# Pairing a minibinder with the strand edge of a bacterial pleckstrin homology domain

An exposed β-strand edge poses an awkward chemical problem: its backbone groups trade water for a partner only when the geometry fits. On this target, a bacterial pleckstrin homology domain-containing protein, the edge also lay beside a mixture of acidic, basic and hydrophobic side chains.

Target: MIDFEKASVFKLAPCAPEDIAPQVSPIMVRGEQIISCFKTVRDFVVFTDKRVIAVNVQGMTGRKKDFTSLPYSRIQAFSIETAGTFDLDAELDLWFSGLGKVRLEFKGHADVRLLAQVIGTYVLG

Starting minibinder, 72 residues: GRKVKINIKVEVVFDSPGYPEIRITTQFYDFALVINLKKMSDKETEEVAEEFLRKMFRKLKEKKRELEEALQ

Computed backbone of the complex, before any changes:
């Protein structure tokens, strides 16, 4: 489980949904769609049309995984920082009611604008 | 000598009543903060806004330093 007092995920790079889909599909609801997937070292961050799912891979064998569900409906505020028109690096800060702040740092080509639109629909709705 | 100039545009957008968006545009970074005031106390709102502005200031100071080094 992510420790929200220290919850930052750094250097997220896009990954194929196939890399983690078998692990997250069993906990997804009917009709829920994966929008994009990201990976850093051993961990994954999956954005669906409803939530962020953080996957922490544990243990020496990597067989134990913790899943943390962070629904967009719980977001009180968010901020985006981008570096110019190429979107090579970006940061997304999410403030969750009662849980604190999660910082996501992206490296490489990430469509943070699309993610912000999806999240904004829930925050502004 | 030449001076480093960084232009900053600040907008507060009220197109979504109850959910102001603060947009800060510079030559190097774009920042946006979206707050749902209905879900937050005044104290929480101030803390979020302070953290957002502190991050912006740090990034701009670092960029200014990089530009000054490039001019030497």
């Amino acid at each position: 489980m992510i420790d929200f007092e220290k919850a930052s995920v750094f250097k997220l790079a896009p990954c194929a949904p196939e890399d983690i889909a078998p692990q997250v599909s069993p906990i997804m609801v009917r009709g829920e769609q994966i929008i994009s997937c990201f990976k850093t070292v051993r961990d994954f961050v999956v954005f669906t049309d409803k939530r962020v799912i953080a996957v922490n891979v544990q243990g020496m064998t990597g067989r134990k995984k913790d899943f943390t569900s962070l629904p967009y409906s719980r977001i009180q505020a968010f901020s985006i920082e981008t570096a110019g028109t190429f979107d090579l690096d970006a940061e997304l800060d999410l403030w969750f009611s009662g849980l604190g702040k999660v910082r996501l740092e992206f490296k490489g080509h990430a469509d943070v604008r699309l993610l912000a639109q999806v999240i904004g629909t829930y925050v502004l709705g | 000598g030449r001076k480093v100039k960084i232009n900053i545009k600040v907008e507060v957008v009220f197109d979504s009543p109850g959910y102001p968006e603060i947009r800060i545009t510079t030559q190097f970074y774009d920042f946006a903060l979206v707050i749902n005031l209905k879900k937050m106390s005044d104290k929480e709102t101030e803390e979020v806004a302070e953290e957002f502005l502190r991050k912006m200031f740090r990034k701009l100071k670092e960029k200014k330093r990089e530009l000054e080094e490039a001019l030497q």

Nothing here was measured: the structures were predicted, and each effect came from comparing computed interfaces. In each round, a variant was ranked against the template, meaning the best design so far. Target residues are labelled as such, and all others belong to the binder.

## Round 1: Tyr19Trp, Lys39Gln, Phe52Thr

With tryptophan in place of Tyr19, glutamine in place of Lys39 and threonine in place of Phe52, the complex showed impaired predicted binding. The original residues had touched target Leu124, target Ser73 and Gln76, and target Ser79, respectively. The variant could not be placed reliably, so its contacts offered no explanation.

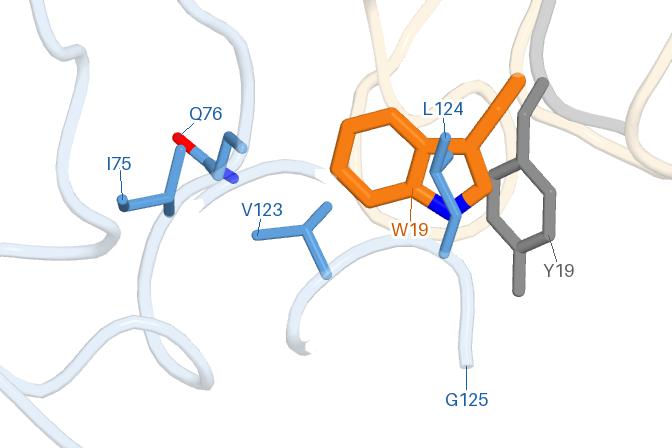
Tryptophan in place of Tyr19 near target Val123 and Leu124, with the old side chain gray, the new one orange and target residues blue. Each close-up shows one of several predicted models, with close polar atoms joined by dashes; the text counts only contacts that most of the models share.

## Round 2: Lys55Arg, Met56Lys

My guess from the predictions was that arginine in place of Lys55 and lysine in place of Met56 strengthened binding. On the helix, Met56 had made no steady contact, whereas Lys56 formed salt bridges with target Glu81 and Glu91. Arg55 kept the bridge to target Glu91, lost the one to target Asp93 and rested against target Arg103. The added charge pairing probably outweighed a few contacts lost along strand 3. This variant became the template.

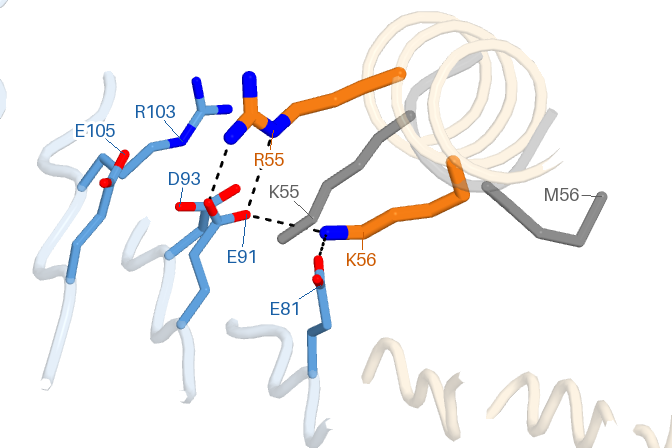
Arginine in place of Lys55 and lysine in place of Met56, near target Glu81, Glu91 and Arg103.

## Round 3: Ala32Glu, Lys39Arg, Glu44Asn

Between the template and a variant with glutamate in place of Ala32, arginine in place of Lys39 and asparagine in place of Glu44, the better predicted binder was the template, by far. Arg39 added a hydrogen bond to the backbone of target Ile75, and Asn44 lost a marginal contact. Glu32 lay against target Ile80, where shielding a charge from water may have been costly.

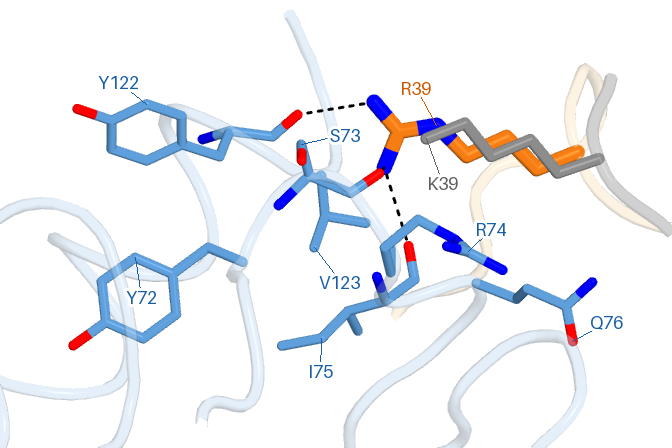
Arginine in place of Lys39, near target Ser73, Ile75 and Gln76.

## Round 4: Phe31Ile, Ala32Phe

In this binder, isoleucine in place of Phe31 and phenylalanine in place of Ala32 reduced predicted binding. On strand 3, Ile31 still met target Glu81 and Phe32 gained contact with target Ile80, but Lys59 stopped packing against target Glu81. The pair may have disturbed the fit around that glutamate.

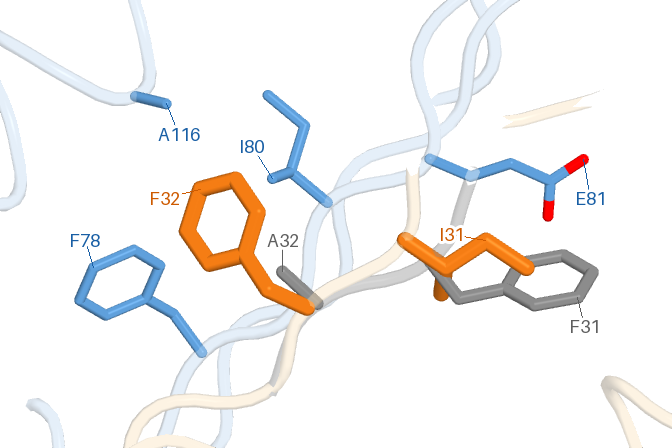
Isoleucine in place of Phe31 and phenylalanine in place of Ala32, near target Ile80 and Glu81.

## Round 5: Phe28Ile, Arg55Gln, Lys59Tyr

Given isoleucine in place of Phe28, glutamine in place of Arg55 and tyrosine in place of Lys59, the variant was expected to fall short of the template. Salt bridges from positions 55 and 59 gave way to hydrogen bonds, and Lys56 lost its bridge to target Glu81. Loop position 28 also lost its backbone bond to target Gly84. New contacts between Tyr29 and target Asp87 apparently could not compensate.

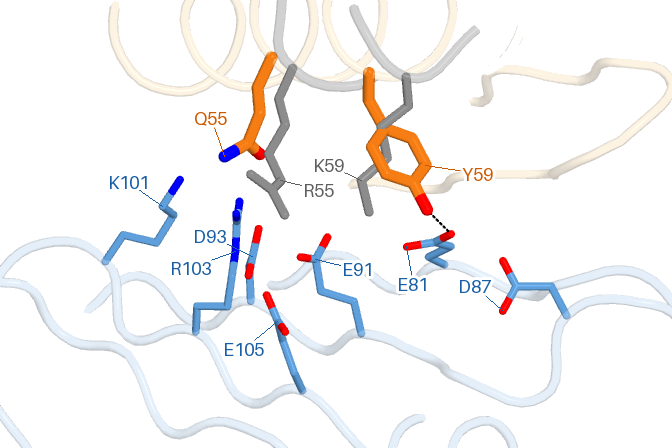
Glutamine in place of Arg55 and tyrosine in place of Lys59, near target Glu81, Glu91 and Arg103.

## Round 6: Tyr29Gly, Arg55Lys

With glycine in place of Tyr29 and lysine in place of Arg55, modelled binding was impaired. Tyr29 had covered target Glu81 and Ala83, while glycine only grazed the target and may have loosened the strand. Lys55 bridged to target Asp93 instead of Glu91, close to the like charges of target Lys101 and Arg103.

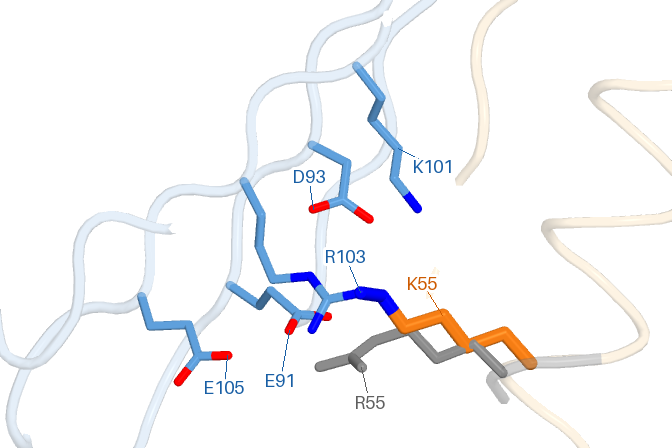
Lysine in place of Arg55, near target Asp93, Lys101 and Arg103.

## Round 7: Asn36His, Glu44Lys

My reading of the predictions was that histidine in place of Asn36 and lysine in place of Glu44 greatly weakened binding. Asn36 had paired backbones with target Gln76, which Glu44 only brushed. No dependable arrangement emerged, leaving the cause open.

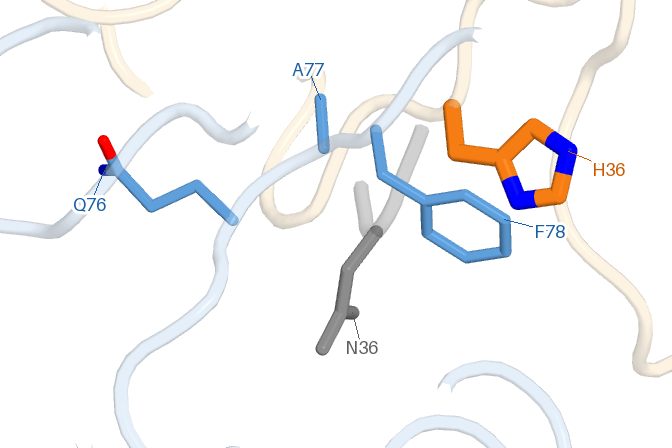
Histidine in place of Asn36, overlaid on the template's pose near target Gln76, Ala77 and Phe78.

## Round 8: Phe31Arg, Ile35Pro

Against a variant with arginine in place of Phe31 and proline in place of Ile35, the template was much the better predicted binder. Phe31 had leaned on target Glu81, and Ile35 had skimmed target Gln76 and Ala77. The variant's placement was uncertain, but proline lacks a backbone NH and plausibly distorted the pairing strand.

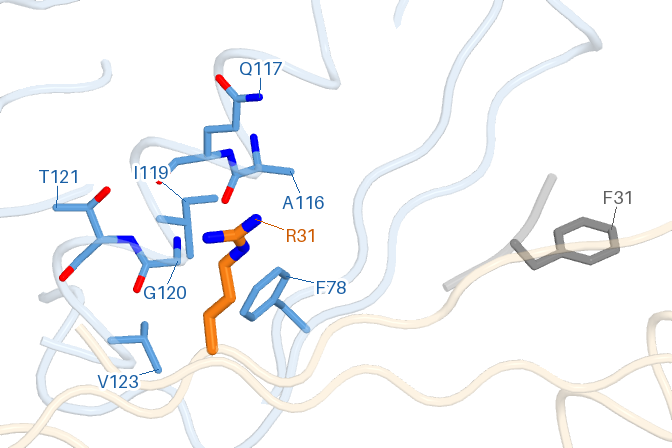
Arginine in place of Phe31, overlaid on the template's pose, with target Phe78, Ala116 and Val123.

## Round 9: Glu51Lys, Arg55Phe

Here, lysine in place of Glu51 and phenylalanine in place of Arg55 sharply reduced predicted binding. The old side chains had formed salt bridges with target Lys101 and Glu91, respectively. Reversing one charge and removing the other probably spoiled that match, although there was no trustworthy complex to inspect.

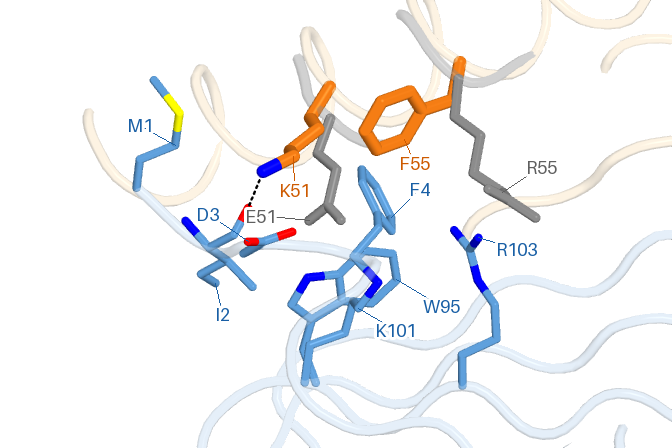
Lysine in place of Glu51 and phenylalanine in place of Arg55, with target Trp95, Lys101 and Arg103.

## Round 10: Ala32Leu, Ile35Val

Given leucine in place of Ala32 and valine in place of Ile35, the variant was expected to surpass the template. Leu32 kept the backbone bond to target Ile80 and added hydrophobic packing against it, while Val35 stayed as peripheral as isoleucine. That packing may have helped, but neither substitution was tried alone. Both were carried forward.

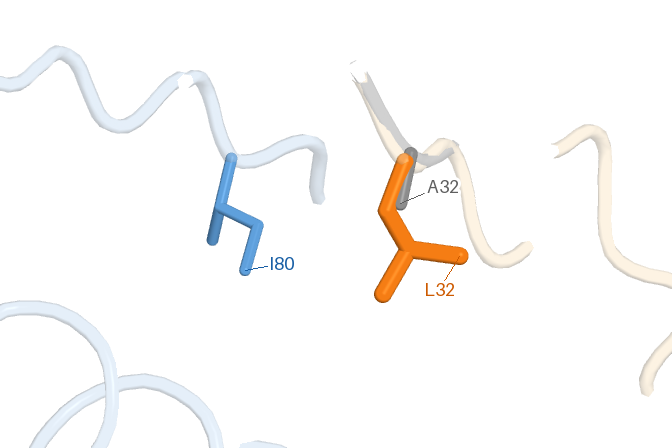
Leucine in place of Ala32, beside target Ile80.

## Round 11: Leu33Met, Lys59Arg

With methionine in place of Leu33 and arginine in place of Lys59, the complex showed severely impaired predicted binding. Met33 still contacted target Ser79 and Trp95. Arg59 kept the salt bridge to target Glu81 but not to Glu91, a small change that hardly explained so large a drop.

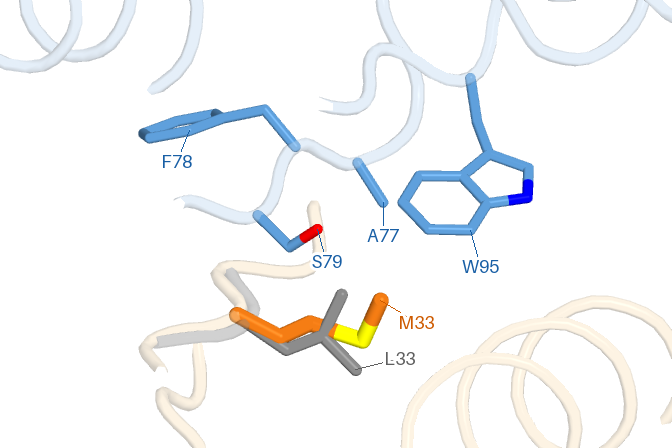
Methionine in place of Leu33, near target Ser79 and Trp95.

## Round 12: Lys38Arg, Lys56Ala

My guess from the modelling was that arginine in place of Lys38 and alanine in place of Lys56 weakened binding greatly. In the loop, Arg38 gained only a glancing contact with target Leu124. Ala56 gave up the bridges to target Glu81 and Glu91, the likelier cause, and Tyr19 and Tyr29 also lost contacts.

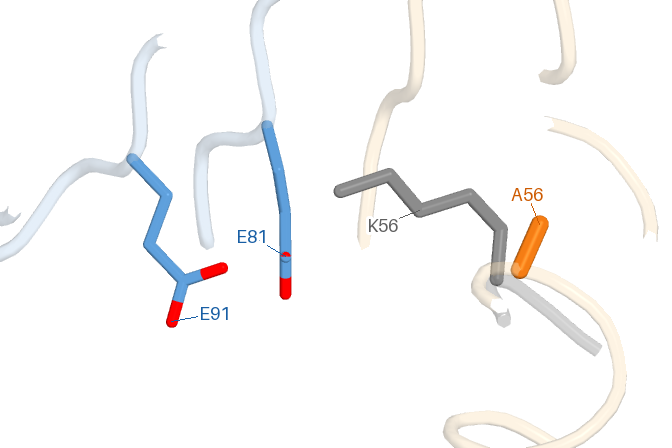
Alanine in place of Lys56, near target Glu81 and Glu91.

## Round 13: Phe52Asp, Arg55Leu

Of the template and a variant with aspartate in place of Phe52 and leucine in place of Arg55, the template was predicted to bind far better. Phe52 had sat against target Ser79, and Arg55 had paired with target Glu91. No reliable pose emerged, but a more negative helix probably suited the nearby target glutamates poorly.

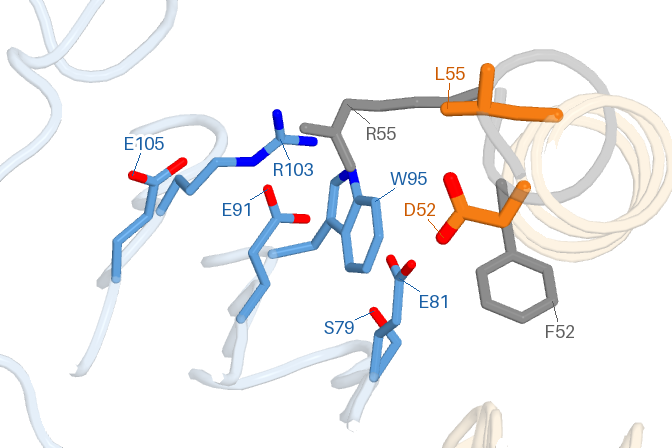
Aspartate in place of Phe52 and leucine in place of Arg55, with target Ser79, Glu91 and Arg103.

## Round 14: Phe28Tyr, Asp30Asn

In this binder, tyrosine in place of Phe28 and asparagine in place of Asp30 left predicted binding about the same. Both kept their backbone bonds, to target Gly84 and Thr82, which may explain the tolerance. Tyr19 lost a hydrogen bond to target Val123, and Lys59 its bridge to target Glu91, at little apparent cost. The template was retained.

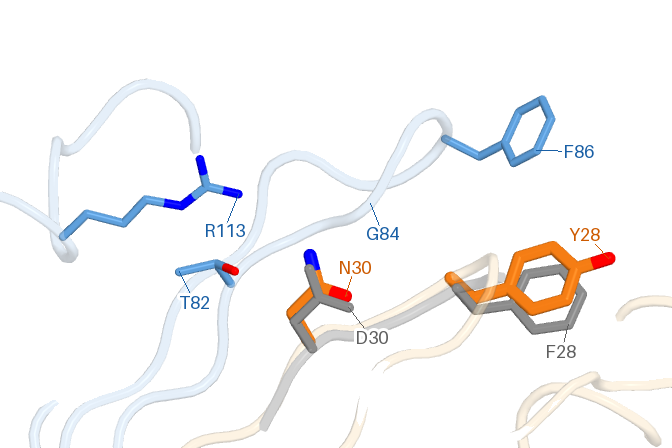
Tyrosine in place of Phe28 and asparagine in place of Asp30, near target Thr82 and Gly84.

## Round 15: Phe31Tyr, Val34Ala, Glu44Phe

Given tyrosine in place of Phe31, alanine in place of Val34 and phenylalanine in place of Glu44, the variant was expected to fall far short of the template. Tyr31 and Ala34 kept the existing contacts, and Phe44 gained packing with target Gln76 and Trp95, so the contacts explained little. Alanine may have covered target Phe78 less fully and favored the strand less than valine.

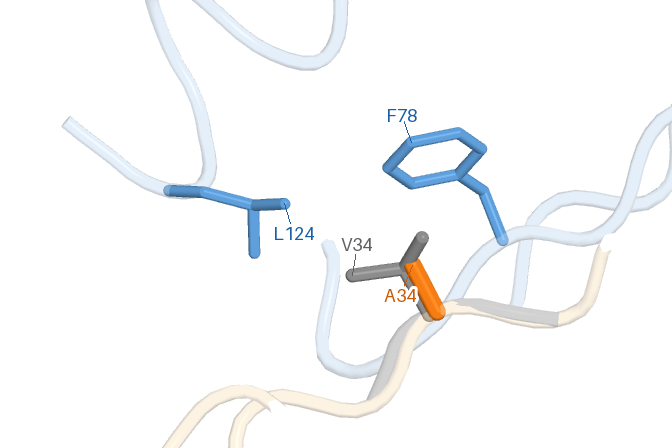
Alanine in place of Val34, near target Phe78 and Leu124.

## Round 16: Pro20Leu, Phe28Leu, Leu32Ala

With leucine in place of both Pro20 and Phe28, and alanine in place of Leu32, the complex showed improved predicted binding. Position 20 still made no steady contact, Leu28 kept the backbone bond to target Gly84, and Ala32 gave up packing against target Ile80.

Elsewhere, Val34, Asn36 and Lys39 regained contacts with target Leu124, Val123 and Gln76, while a few others disappeared. Removing proline from strand 2 may have let the sheet settle, though that was not isolated. This variant became the template.

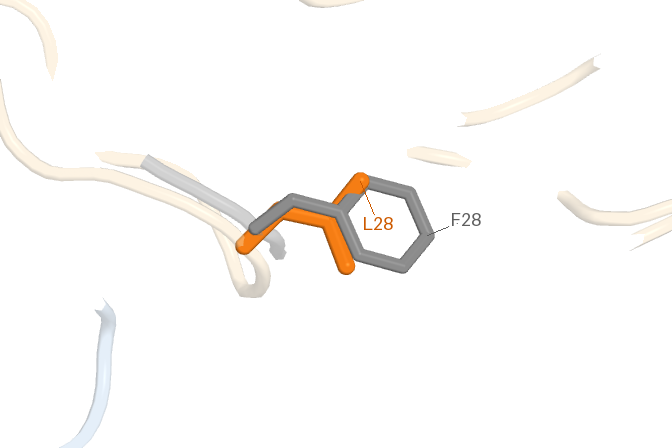
Leucine in place of Phe28, with no target residue near enough to draw.

## Round 17: Phe31Trp, Leu33Val, Lys59Gln

My reading of the predictions was that tryptophan in place of Phe31, valine in place of Leu33 and glutamine in place of Lys59 greatly weakened binding. Trp31 still met target Glu81, but the shorter Val33 no longer reached target Trp95, and neutral Gln59 lost the bridge to target Glu81. Leu28 also lost its backbone bond. These losses probably added up.

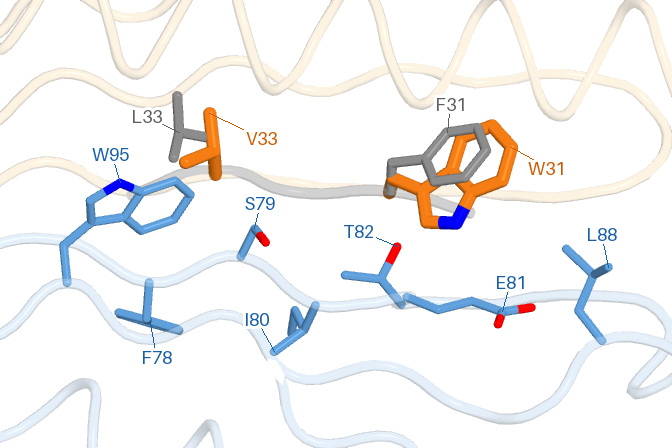
Tryptophan in place of Phe31 and valine in place of Leu33, near target Ser79, Glu81 and Trp95.

## The overall ranking and what this target wanted

The round 16 variant ranked best, with far better predicted binding than the start. It differed from the start by carrying Leu20, Leu28, Val35, Arg55 and Lys56.

Final design: GRKVKINIKVEVVFDSPGYLEIRITTQLYDFALVVNLKKMSDKETEEVAEEFLRRKFRKLKEKKRELEEALQ

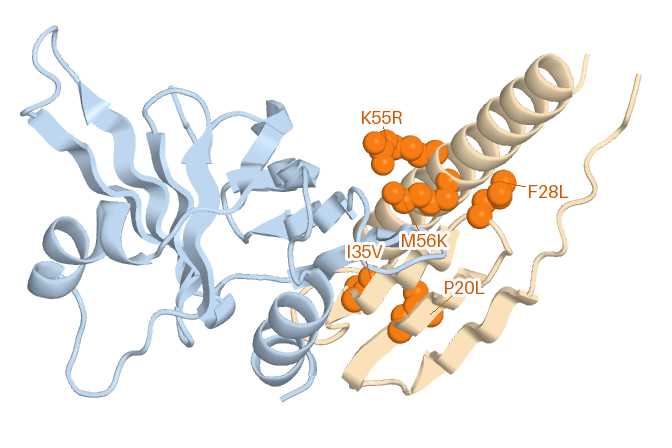
The final complex, with the target pale blue, the binder pale orange and side chains that differ from the start as orange spheres.

The predictions favored an unbroken strand, with binder positions 28, 30, 32, 34 and 36 pairing backbones along the target from Gly84 to Gln76. Positions 28 and 30 tolerated some variation, and position 32 accepted alanine or leucine. The preferred packing put Tyr29 on target Ala83, Phe31 on target Glu81, Val34 on target Phe78 and Leu124, and hydrophobic Leu33, Val48 and Phe52 over the target's Ser79 and Trp95 patch.

On the helix, they favored matched charges: Arg55, Lys56 and Lys59 facing the target's Glu81 and Glu91 patch, and Glu51 facing target Lys101. They disfavored variants that removed or reversed those charges, shrank the packing residues, or put proline, glycine or a new charge into the pairing strand. Because substitutions always came in groups, each of these single-position preferences remained an inference.